A protein surface where acidic side chains sit among hydrophobic ones poses a double problem: a binder has to cover the nonpolar parts without burying the charges unpartnered. The site here, on an acyl carrier protein from Bacteroidia, is of that kind, and the binder is a nanobody. All structures and binding outcomes below come from computational prediction, and none has been measured.

Target sequence: MITLNEFVAKFASEFDETPVEKFTPSTVYKELDEWGSLTALSIISMIDEEFDKFLTGADLRSVSTIEELYGLIQTK

Starting nanobody: QVQLVESGGGLVQAGGSLRLSCGASGTVFNIFSMGWYRQASGKQRELVASIYSEGDIYYADSVKGRFTISRDNAKNTVYLQMNSLKPEDTAVYYCKAMQPGGRKLLIYWGQGTQVTVSS

Predicted starting complex, target first:
């Protein structure tokens, strides 16, 4: 199981234009300027690859912060 | 359903210490994580420290070496020992718990406790 810090780093790596310092466990990712359909799909794909778990767009909308997404993954 | 009650906040001089407690009650089995957020006036709420069910601990860089989080599983209580306090640690501190609820994540917040550090 990767740690929260490692997950935050992997989450950040899916973004091309957002500075890395914007990513913390407390980041409300849906409020990032770069957040949208493409980045949502990238996050779903990363989670599938790293955790072997399938999340939906509804799952991503159900939580607010990167830490909460990390916790949600553990429920799947 | 889980209820969280914080205690231990107050006014303290810079360099001092405080210990926060957060007790969880209700359906407290299988809590995935318990931790502390803080929100200073005019700032976003930030994660300060958390403990996960596998034993992993997170600390924000701003508090590493000064704050220690611990958990008493028998009491379903998490503690935050805050040492070497600075005025910039002034904030409302919130306890947060995350729990599986079937296929969903259940998120609970305490009411918050004020910590004020004077110079």
């Amino acid at each position: 199981m990767i740690t929260l810090n490692e997950f935050v780093a992997k989450f950040a790596s899916e973004f091309d234009e957002t500075p890395v310092e914007k990513f913390t466990p407390s980041t409300v990712y849906k409020e990032l300027d770069e957040w949208g359909s493409l980045t949502a799909l990238s996050i779903i794909s990363m989670i599938d690859e790293e955790f072997d778990k399938f999340l939906t767009g509804a799952d991503l909308r159900s939580v607010s912060t990167i830490e909460e997404l990390y916790g949600l993954i553990q429920t799947k | 359903q889980v209820q969280l009650v914080e205690s231990g906040g107050g006014l303290v001089q810079a360099g001092g210490s405080l210990r926060l407690s957060c007790g969880a009650s209700g359906t407290v089995f299988n809590i995935f994580s318990m931790g502390w957020y803080r929100q200073a006036s005019g700032k976003q709420r930030e994660l300060v420290a958390s403990i996960y069910s596998e034993g992993d601990i997170y600390y924000a860089d701003s508090v590493k070496g000064r704050f220690t989080i611990s958990r008493d599983n028998a009491k379903n209580t998490v503690y935050l020992q805050m040492n070497s306090l600075k005025p910039e640690d002034t904030a409302v501190y919130y306890c947060k718990a995350m729990q599986p609820g079937g296929r969903k994540l259940l998120i609970y917040w305490g009411q918050g406790t004020q910590v004020t550090v004077s110079s």

Numbering runs sequentially along each chain and follows no antibody scheme. The site centers on the target's C-terminal helix, which presents Glu67, Glu68, Tyr70, Gly71, Leu72, Gln74 and Thr75, with the N-terminal residues and the Pro25 loop alongside. Each mutant is built on the baseline, the best design so far, beginning with the starting nanobody.

## Mutant 1: positions 50 and 105

Ser50→Gly/Leu105→Met seems, in the model, unfavorable to binding. In CDR3, Leu105 lies against the target's Glu68, Gly71 and Leu72, and methionine keeps only the last two. Gly50 gives up a faint CDR2 contact with target Glu67, and the nanobody's Arg103 loses its backbone hydrogen bond to target Lys76. A flexible methionine may brace the loop less well than branched leucine.

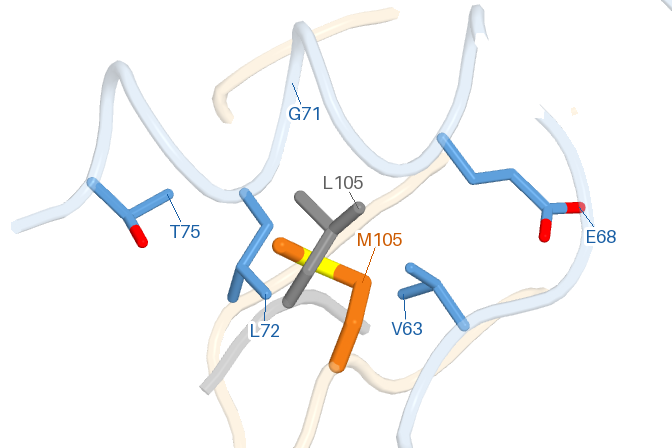
Leu105→Met near target Glu68, Gly71 and Leu72, with the old side chain gray, the new one orange and target residues blue. These views use one predicted model apiece and draw its polar contacts as dashes; some don't hold up in repeat predictions, and the text doesn't count them.

## Mutant 2: positions 58 and 105

For Tyr58→Lys/Leu105→Ser, the predicted result is a large loss relative to the baseline, with no reliable placement of the nanobody. Tyr58, in CDR2, normally covers the target's Leu4, Asn5 and Pro25. Both substitutions put polar groups where the baseline offers hydrophobic surface, and either could be responsible.

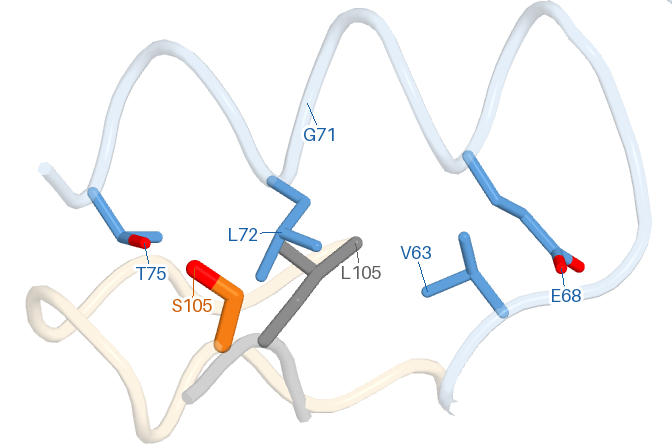
Leu105→Ser, superposed on the baseline pose, near target Glu68, Gly71 and Leu72.

## Mutant 3: positions 52 and 98

Introducing Tyr52→Val/Met98→His is expected to lower binding sharply, and the complex becomes uncertain. The baseline's Tyr52, in CDR2, rests on target Leu4 and Tyr70 and hydrogen-bonds to Glu67, while its Met98, in CDR3, lies against both target glutamates. Valine is probably too short to replace the ring, and histidine may fit poorly where a pliable chain sat.

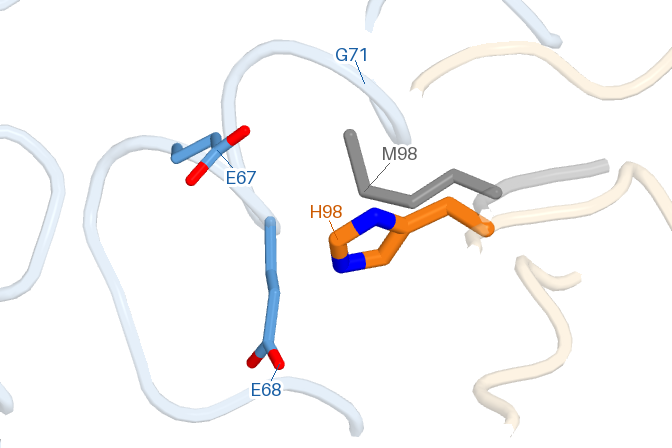
Met98→His beside target Glu67, Glu68 and Gly71.

## Mutant 4: positions 52 and 103

Tyr52→Trp/Arg103→Ser appears favorable to predicted binding, and it becomes the baseline. Tryptophan gives up the hydrogen bond to target Glu67 but spreads across Leu4, Glu67, Tyr70, Gly71 and Gln74. Since glycine has no side chain, the helix offers room there for a broad ring.

Serine at 103 removes a positive charge from beside target Lys76, and backbone hydrogen bonds now reach both Thr75 and Lys76. The nanobody's Asp56 also gains a hydrogen bond to the target's Leu4 backbone. Wider coverage and reduced repulsion could both contribute.

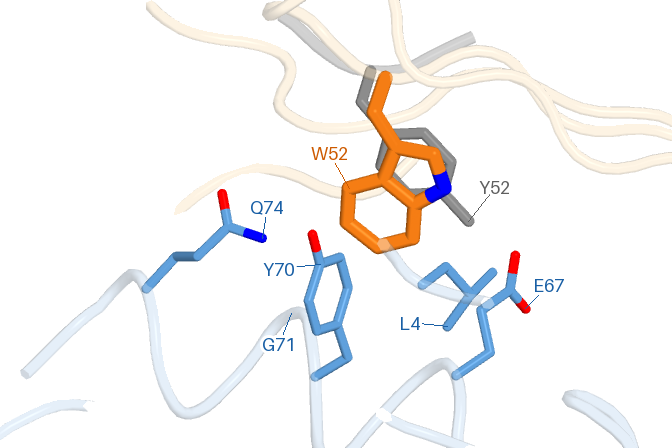
Tyr52→Trp among target Leu4, Glu67, Tyr70, Gly71 and Gln74.

## Mutant 5: positions 58, 102 and 107

The computed result for Tyr58→Gln/Gly102→Asp/Ile107→Glu is a large loss. Gln58 retains only Pro25 of the tyrosine's target partners, and Asp102 makes no lasting contact. Glu107 stays against target Glu68, where isoleucine was, presumably bringing repulsion with it. The framework loosens too, as Tyr37 loses its hydrogen bond to target Glu67 and Leu47 leaves Pro25.

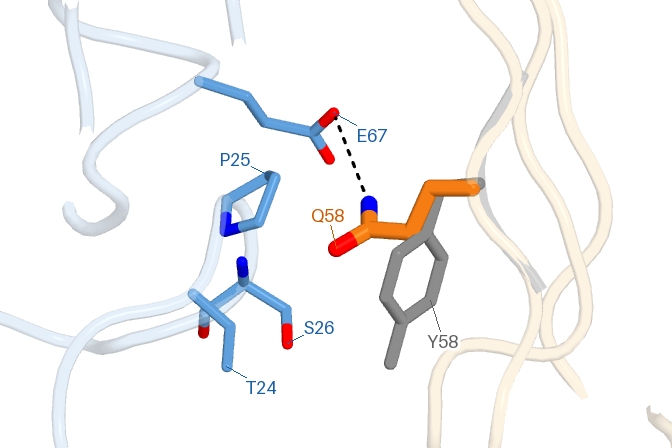
Tyr58→Gln near target Pro25 and Ser26, with the previous nanobody superposed on the new pose.

## Mutant 6: positions 53, 54 and 98

Introducing Ser53→Asp/Glu54→Ser/Met98→Leu is predicted to raise binding, and all three are carried forward. The CDR2 pair shifts an acid by one position, so a glancing contact with target Gln74 passes from residue 54 to 53. Leu98 keeps target Glu67 but lets go of Glu68, and Leu105 loses a contact with target Thr75. The contacts do not explain this gain.

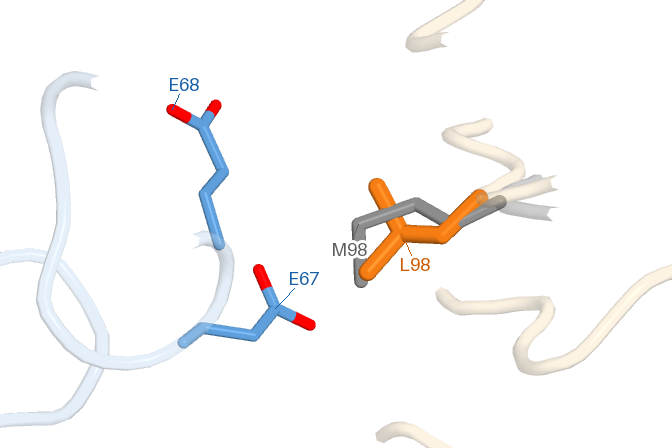
Met98→Leu beside target Glu67 and Glu68.

## Mutant 7: positions 29 and 32

Placed in the baseline, Phe29→Ser/Phe32→Ile seems to favor binding in the model, and both CDR1 substitutions stay. Residue 29 has no persistent target contact in either form. Phe32, which by now lies on target Gln74 and Thr75, gives way to an isoleucine against Gly71, and the nanobody's Pro100 picks up Thr75. The smaller side chain may let CDR3 settle closer to the helix.

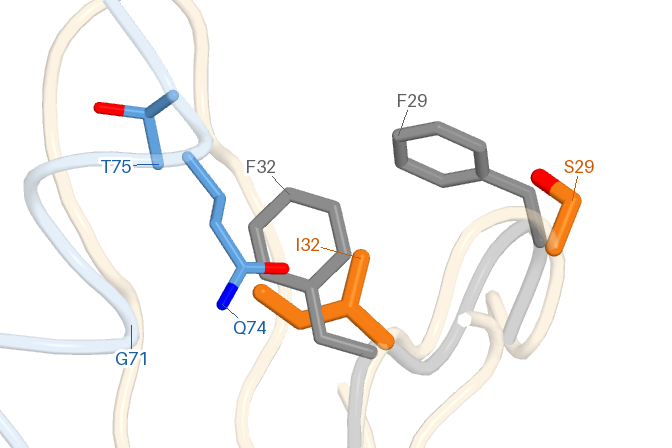
Phe32→Ile and Phe29→Ser, with target Gly71, Gln74 and Thr75.

## Mutant 8: positions 32 and 52

For Ile32→Phe/Trp52→Tyr, the prediction is a large loss. These reversions restore the starting contacts: Phe32 meets target Tyr70, Gly71 and Gln74, while Tyr52 touches Leu4 and Tyr70 and hydrogen-bonds to Glu67. The nanobody's Asp56 loses its bond to the Leu4 backbone. Apparently the recovered contacts do not compensate for withdrawing the indole and isoleucine from the Gly71 surface.

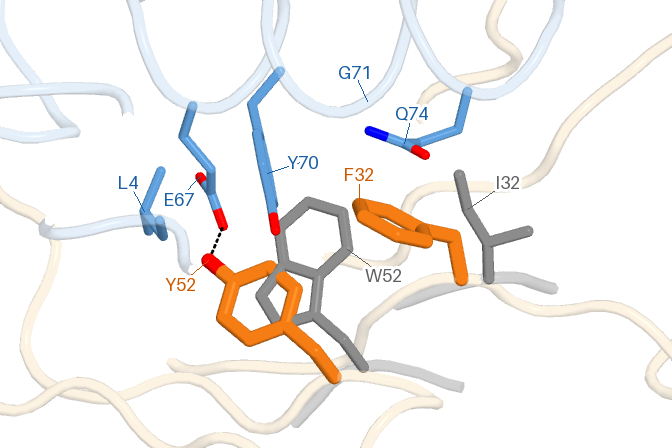
Trp52→Tyr and Ile32→Phe near target Leu4, Glu67, Tyr70, Gly71 and Gln74.

## Mutant 9: positions 32, 50 and 105

Introducing Ile32→Phe/Ser50→Phe/Leu105→Glu is expected to lower binding greatly, and the nanobody docks differently. Phe32 moves to target Arg61 and Ser62, Phe50 meets Glu68, and Glu105 forms a salt bridge with Lys30. An acid probably suits the leucine's old seat, between target Glu68 and Leu72, poorly, and the added rings may crowd the original interface.

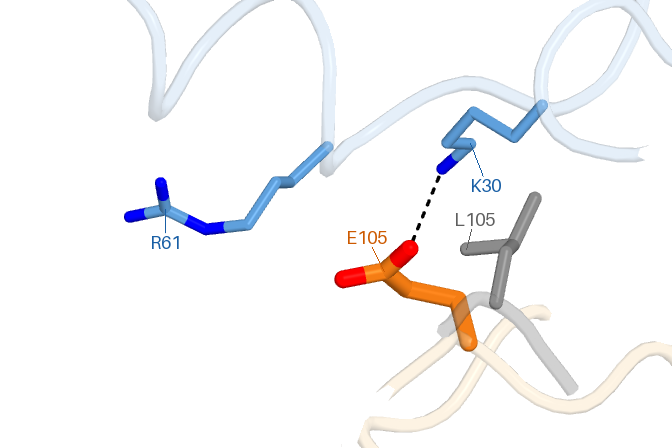
Leu105→Glu with target Lys30 and Arg61, the previous nanobody superposed on the new pose.

## Mutant 10: positions 104 and 107

Lys104→Leu/Ile107→Phe appears unfavorable to predicted binding. Either side chain at 104 only grazes target Leu72 and Thr75. Phe107 keeps the isoleucine's contact with target Glu68 and adds Val63, so the contacts offer no clear explanation. One possibility is that removing the lysine costs some attraction to this acidic surface.

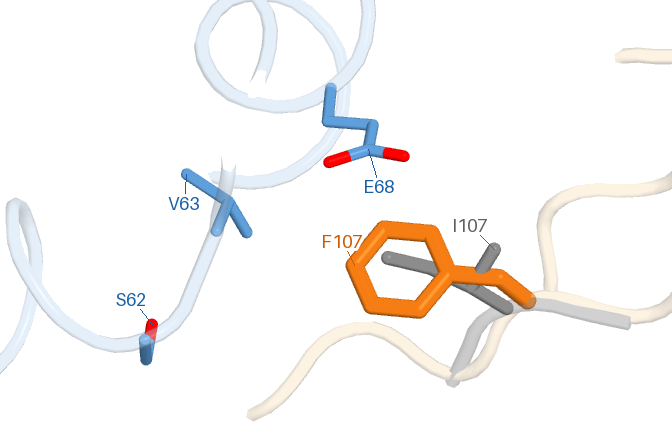
Ile107→Phe near target Ser62, Val63 and Glu68.

## Mutant 11: positions 52, 56 and 101

The modelled result for Trp52→Tyr/Asp56→Glu/Gly101→Pro is a large loss. Tyr52 hydrogen-bonds to target Glu67 and keeps Tyr70 but abandons Gly71 and Gln74, and framework Tyr37 no longer rests against Glu67. Glu56 preserves the aspartate's contacts and adds a hydrogen bond to target Tyr70. Pro101, like the glycine, stays off the target. The extra polar bonds seem a poor exchange for the indole's coverage, though proline could also strain CDR3.

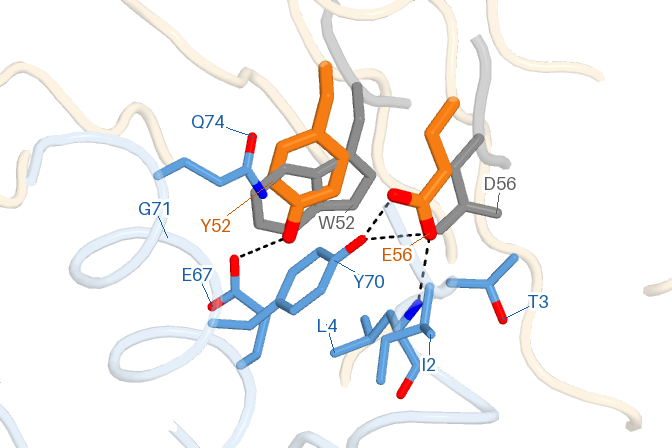
Trp52→Tyr and Asp56→Glu near target Thr3, Leu4, Glu67 and Tyr70.

## Mutant 12: positions 52 and 105

Introducing Trp52→Met/Leu105→Met is predicted to lower binding sharply. Met52 holds only Tyr70 of the tryptophan's target partners, and Met105 loses target Glu68 and Thr75. Small gains elsewhere, between Asp56 and target Tyr70 and between Leu98 and target Glu68, do not rescue it. Methionine preserves hydrophobicity at both positions, which suggests that shape matters too.

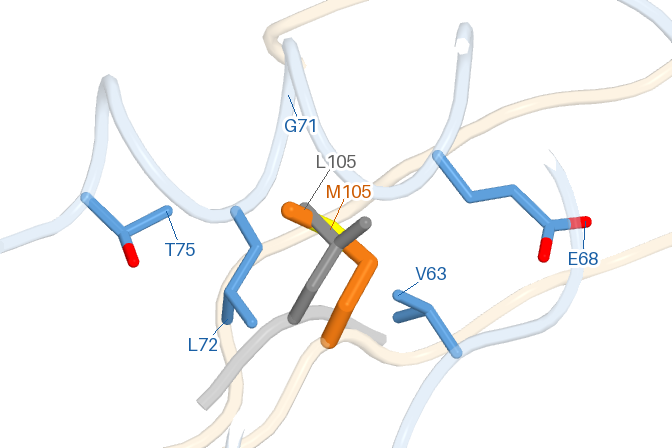
Leu105→Met among target Val63, Glu68, Gly71, Leu72 and Thr75.

## Mutant 13: positions 96, 100 and 103

In the model, Lys96→Ile/Pro100→Gly/Ser103→Gly seems strongly unfavorable to binding, and no dependable pose emerges. Lys96, at the base of CDR3, forms salt bridges with target Glu67 and Glu68, which isoleucine cannot do. The glycines may also loosen the stretch of loop that holds target Thr75 and Lys76, so the lysine is a likely cause but not an isolated one.

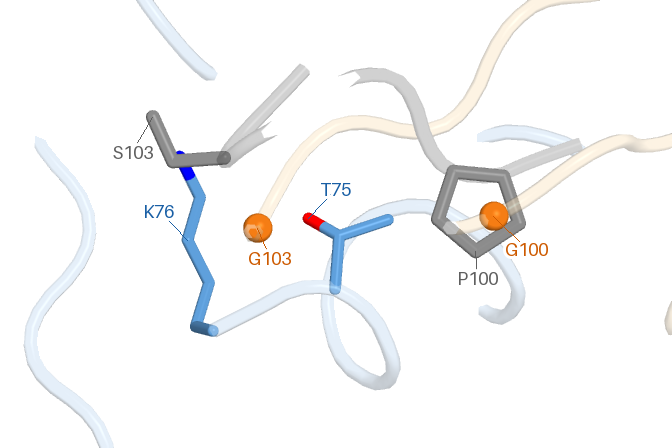
Ser103→Gly and Pro100→Gly, superposed on the baseline pose, near target Thr75 and Lys76.

## Mutant 14: positions 56, 100 and 101

For Asp56→Leu/Pro100→Ala/Gly101→Ser, the computed result is a gain, and this becomes the baseline. Leu56, in CDR2, sacrifices the hydrogen bond to the target's Leu4 backbone but lies against Met1 as well as Thr3. Ala100 keeps the proline's contact with target Thr75, and Ser101 makes no lasting contact. Replacing an acid with a nonpolar partner for Met1 is a plausible benefit, although the CDR3 substitutions may share the credit.

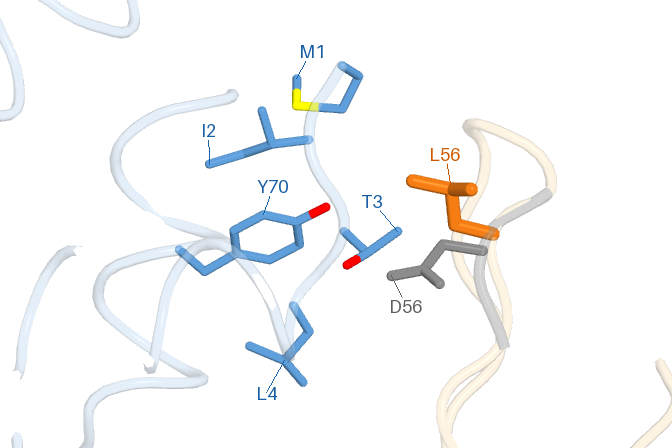
Asp56→Leu beside target Met1, Thr3 and Leu4.

## Mutant 15: positions 33, 105 and 107

Introducing Ser33→Lys/Leu105→Val/Ile107→Tyr is expected to weaken binding greatly, leaving the docking unresolved. Ser33, in CDR1, only brushes target Glu67, and a lysine there may lack room despite its complementary charge. Valine shortens the side chain that reaches target Gly71 and Leu72, while tyrosine adds bulk beside Glu68. Without a trustworthy structure, these remain guesses.

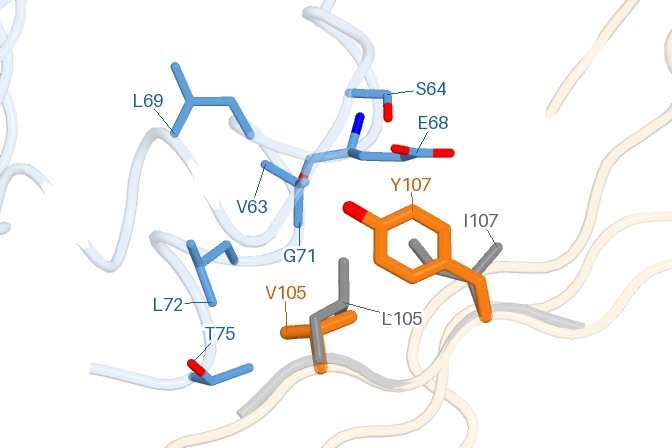
Leu105→Val and Ile107→Tyr, superposed on the baseline pose, near target Glu68, Gly71 and Leu72.

## Mutant 16: positions 56, 96 and 103

Leu56→Phe/Lys96→Leu/Ser103→Arg appears strongly unfavorable to predicted binding, and the model settles on no convincing complex. The partner for the target's glutamates is again removed, a positive charge returns beside target Lys76, and a ring replaces the leucine at Met1 and Thr3. Earlier designs dock with Arg103, so suspicion falls more on the loss of Lys96, with Phe56 untested alone.

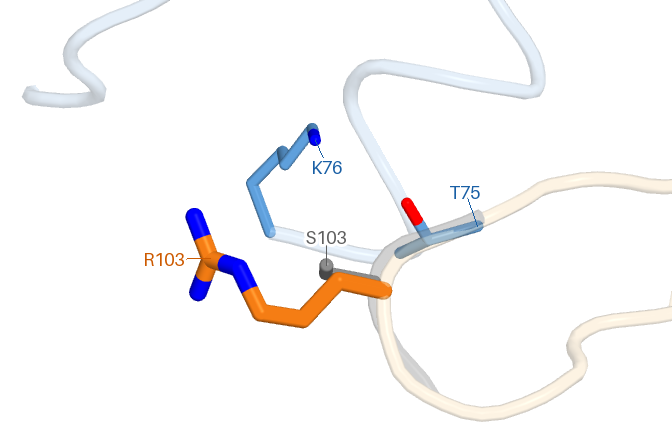
Ser103→Arg, superposed on the baseline pose, near target Thr75 and Lys76.

## Mutant 17: positions 52, 56 and 102

The prediction for Trp52→Met/Leu56→Ala/Gly102→Leu is a large loss. Met52 only skims target Tyr70 and Gln74, and Ala56 no longer holds Met1 or Thr3. Leu102, like the glycine, merely brushes target Thr75. CDR2 thus gives up much of its nonpolar contact, which probably explains the result.

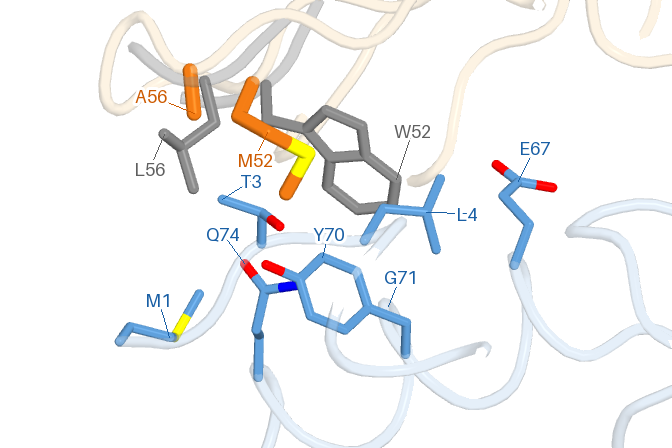
Trp52→Met and Leu56→Ala near target Met1, Thr3, Tyr70 and Gln74.

## Mutant 18: positions 52 and 100

Introducing Trp52→Tyr/Ala100→Tyr is predicted to lower binding sharply. Tyr52 retains only target Tyr70, while Tyr100 touches Thr75 just as alanine does. The nanobody's Ile32, Leu98 and Leu105 gain contacts, but its Tyr37 and Leu56 lose some, and Ser103 loses its backbone hydrogen bond to target Thr75. Reduced coverage at 52 is again a likely cause, perhaps compounded by bulk at 100.

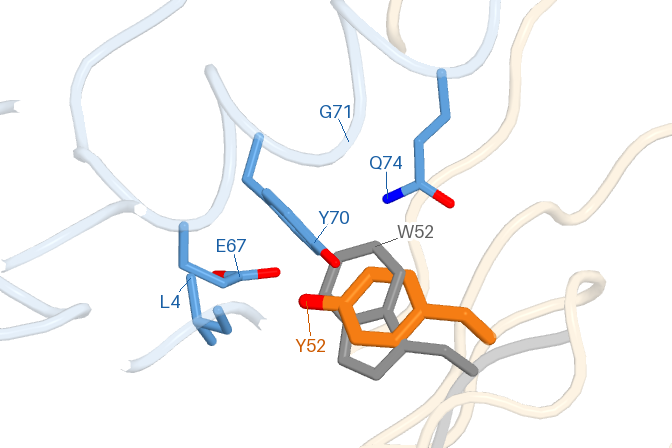
Trp52→Tyr among target Leu4, Glu67, Tyr70, Gly71 and Gln74.

## The resulting design

The best design is mutant 14, which also carries the substitutions of mutants 4, 6 and 7. It is predicted to bind far better than the starting nanobody, and its interface is modelled with confidence.

Final nanobody: QVQLVESGGGLVQAGGSLRLSCGASGTVSNIISMGWYRQASGKQRELVASIWDSGLIYYADSVKGRFTISRDNAKNTVYLQMNSLKPEDTAVYYCKALQASGSKLLIYWGQGTQVTVSS

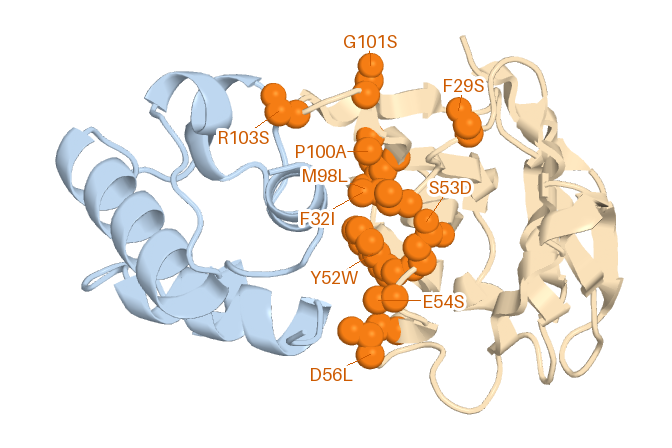
The whole final complex, with the target pale blue, the nanobody pale orange and side chains that differ from the start as orange spheres.

## What this target wants

Every mutant changes several residues, so the preferences at single positions are inferences. The predictions favor a broad aromatic at nanobody position 52, with tryptophan spanning target Glu67, Tyr70, Gly71 and Gln74. Every mutant that replaces it with tyrosine or methionine fares far worse, even when a hydrogen bond is gained. They also favor Lys96 as the counter-charge to target Glu67 and Glu68, with framework Tyr37 hydrogen-bonding to Glu67.

Around this center, the favored nanobody side chains are mostly branched and nonpolar: Ile32 against target Gly71, Leu105 across Glu68, Gly71 and Leu72, Ile107 beside Glu68, and Leu56 at Met1 and Thr3. The nanobody's Tyr58 and Leu47 cover the target's Pro25 region. At the end of the target helix, the predictions prefer small, neutral residues, with Ala100 against Thr75 and Ser103 making backbone hydrogen bonds to Thr75 and Lys76.

They disfavor acids at 105 or 107 near target Glu68, a positive charge at 103 beside target Lys76, loss of the ring at 58, and nonpolar replacements for Lys96. Added bulk at 32, 100 or 107 also accompanies predicted losses, even where it brings new contacts.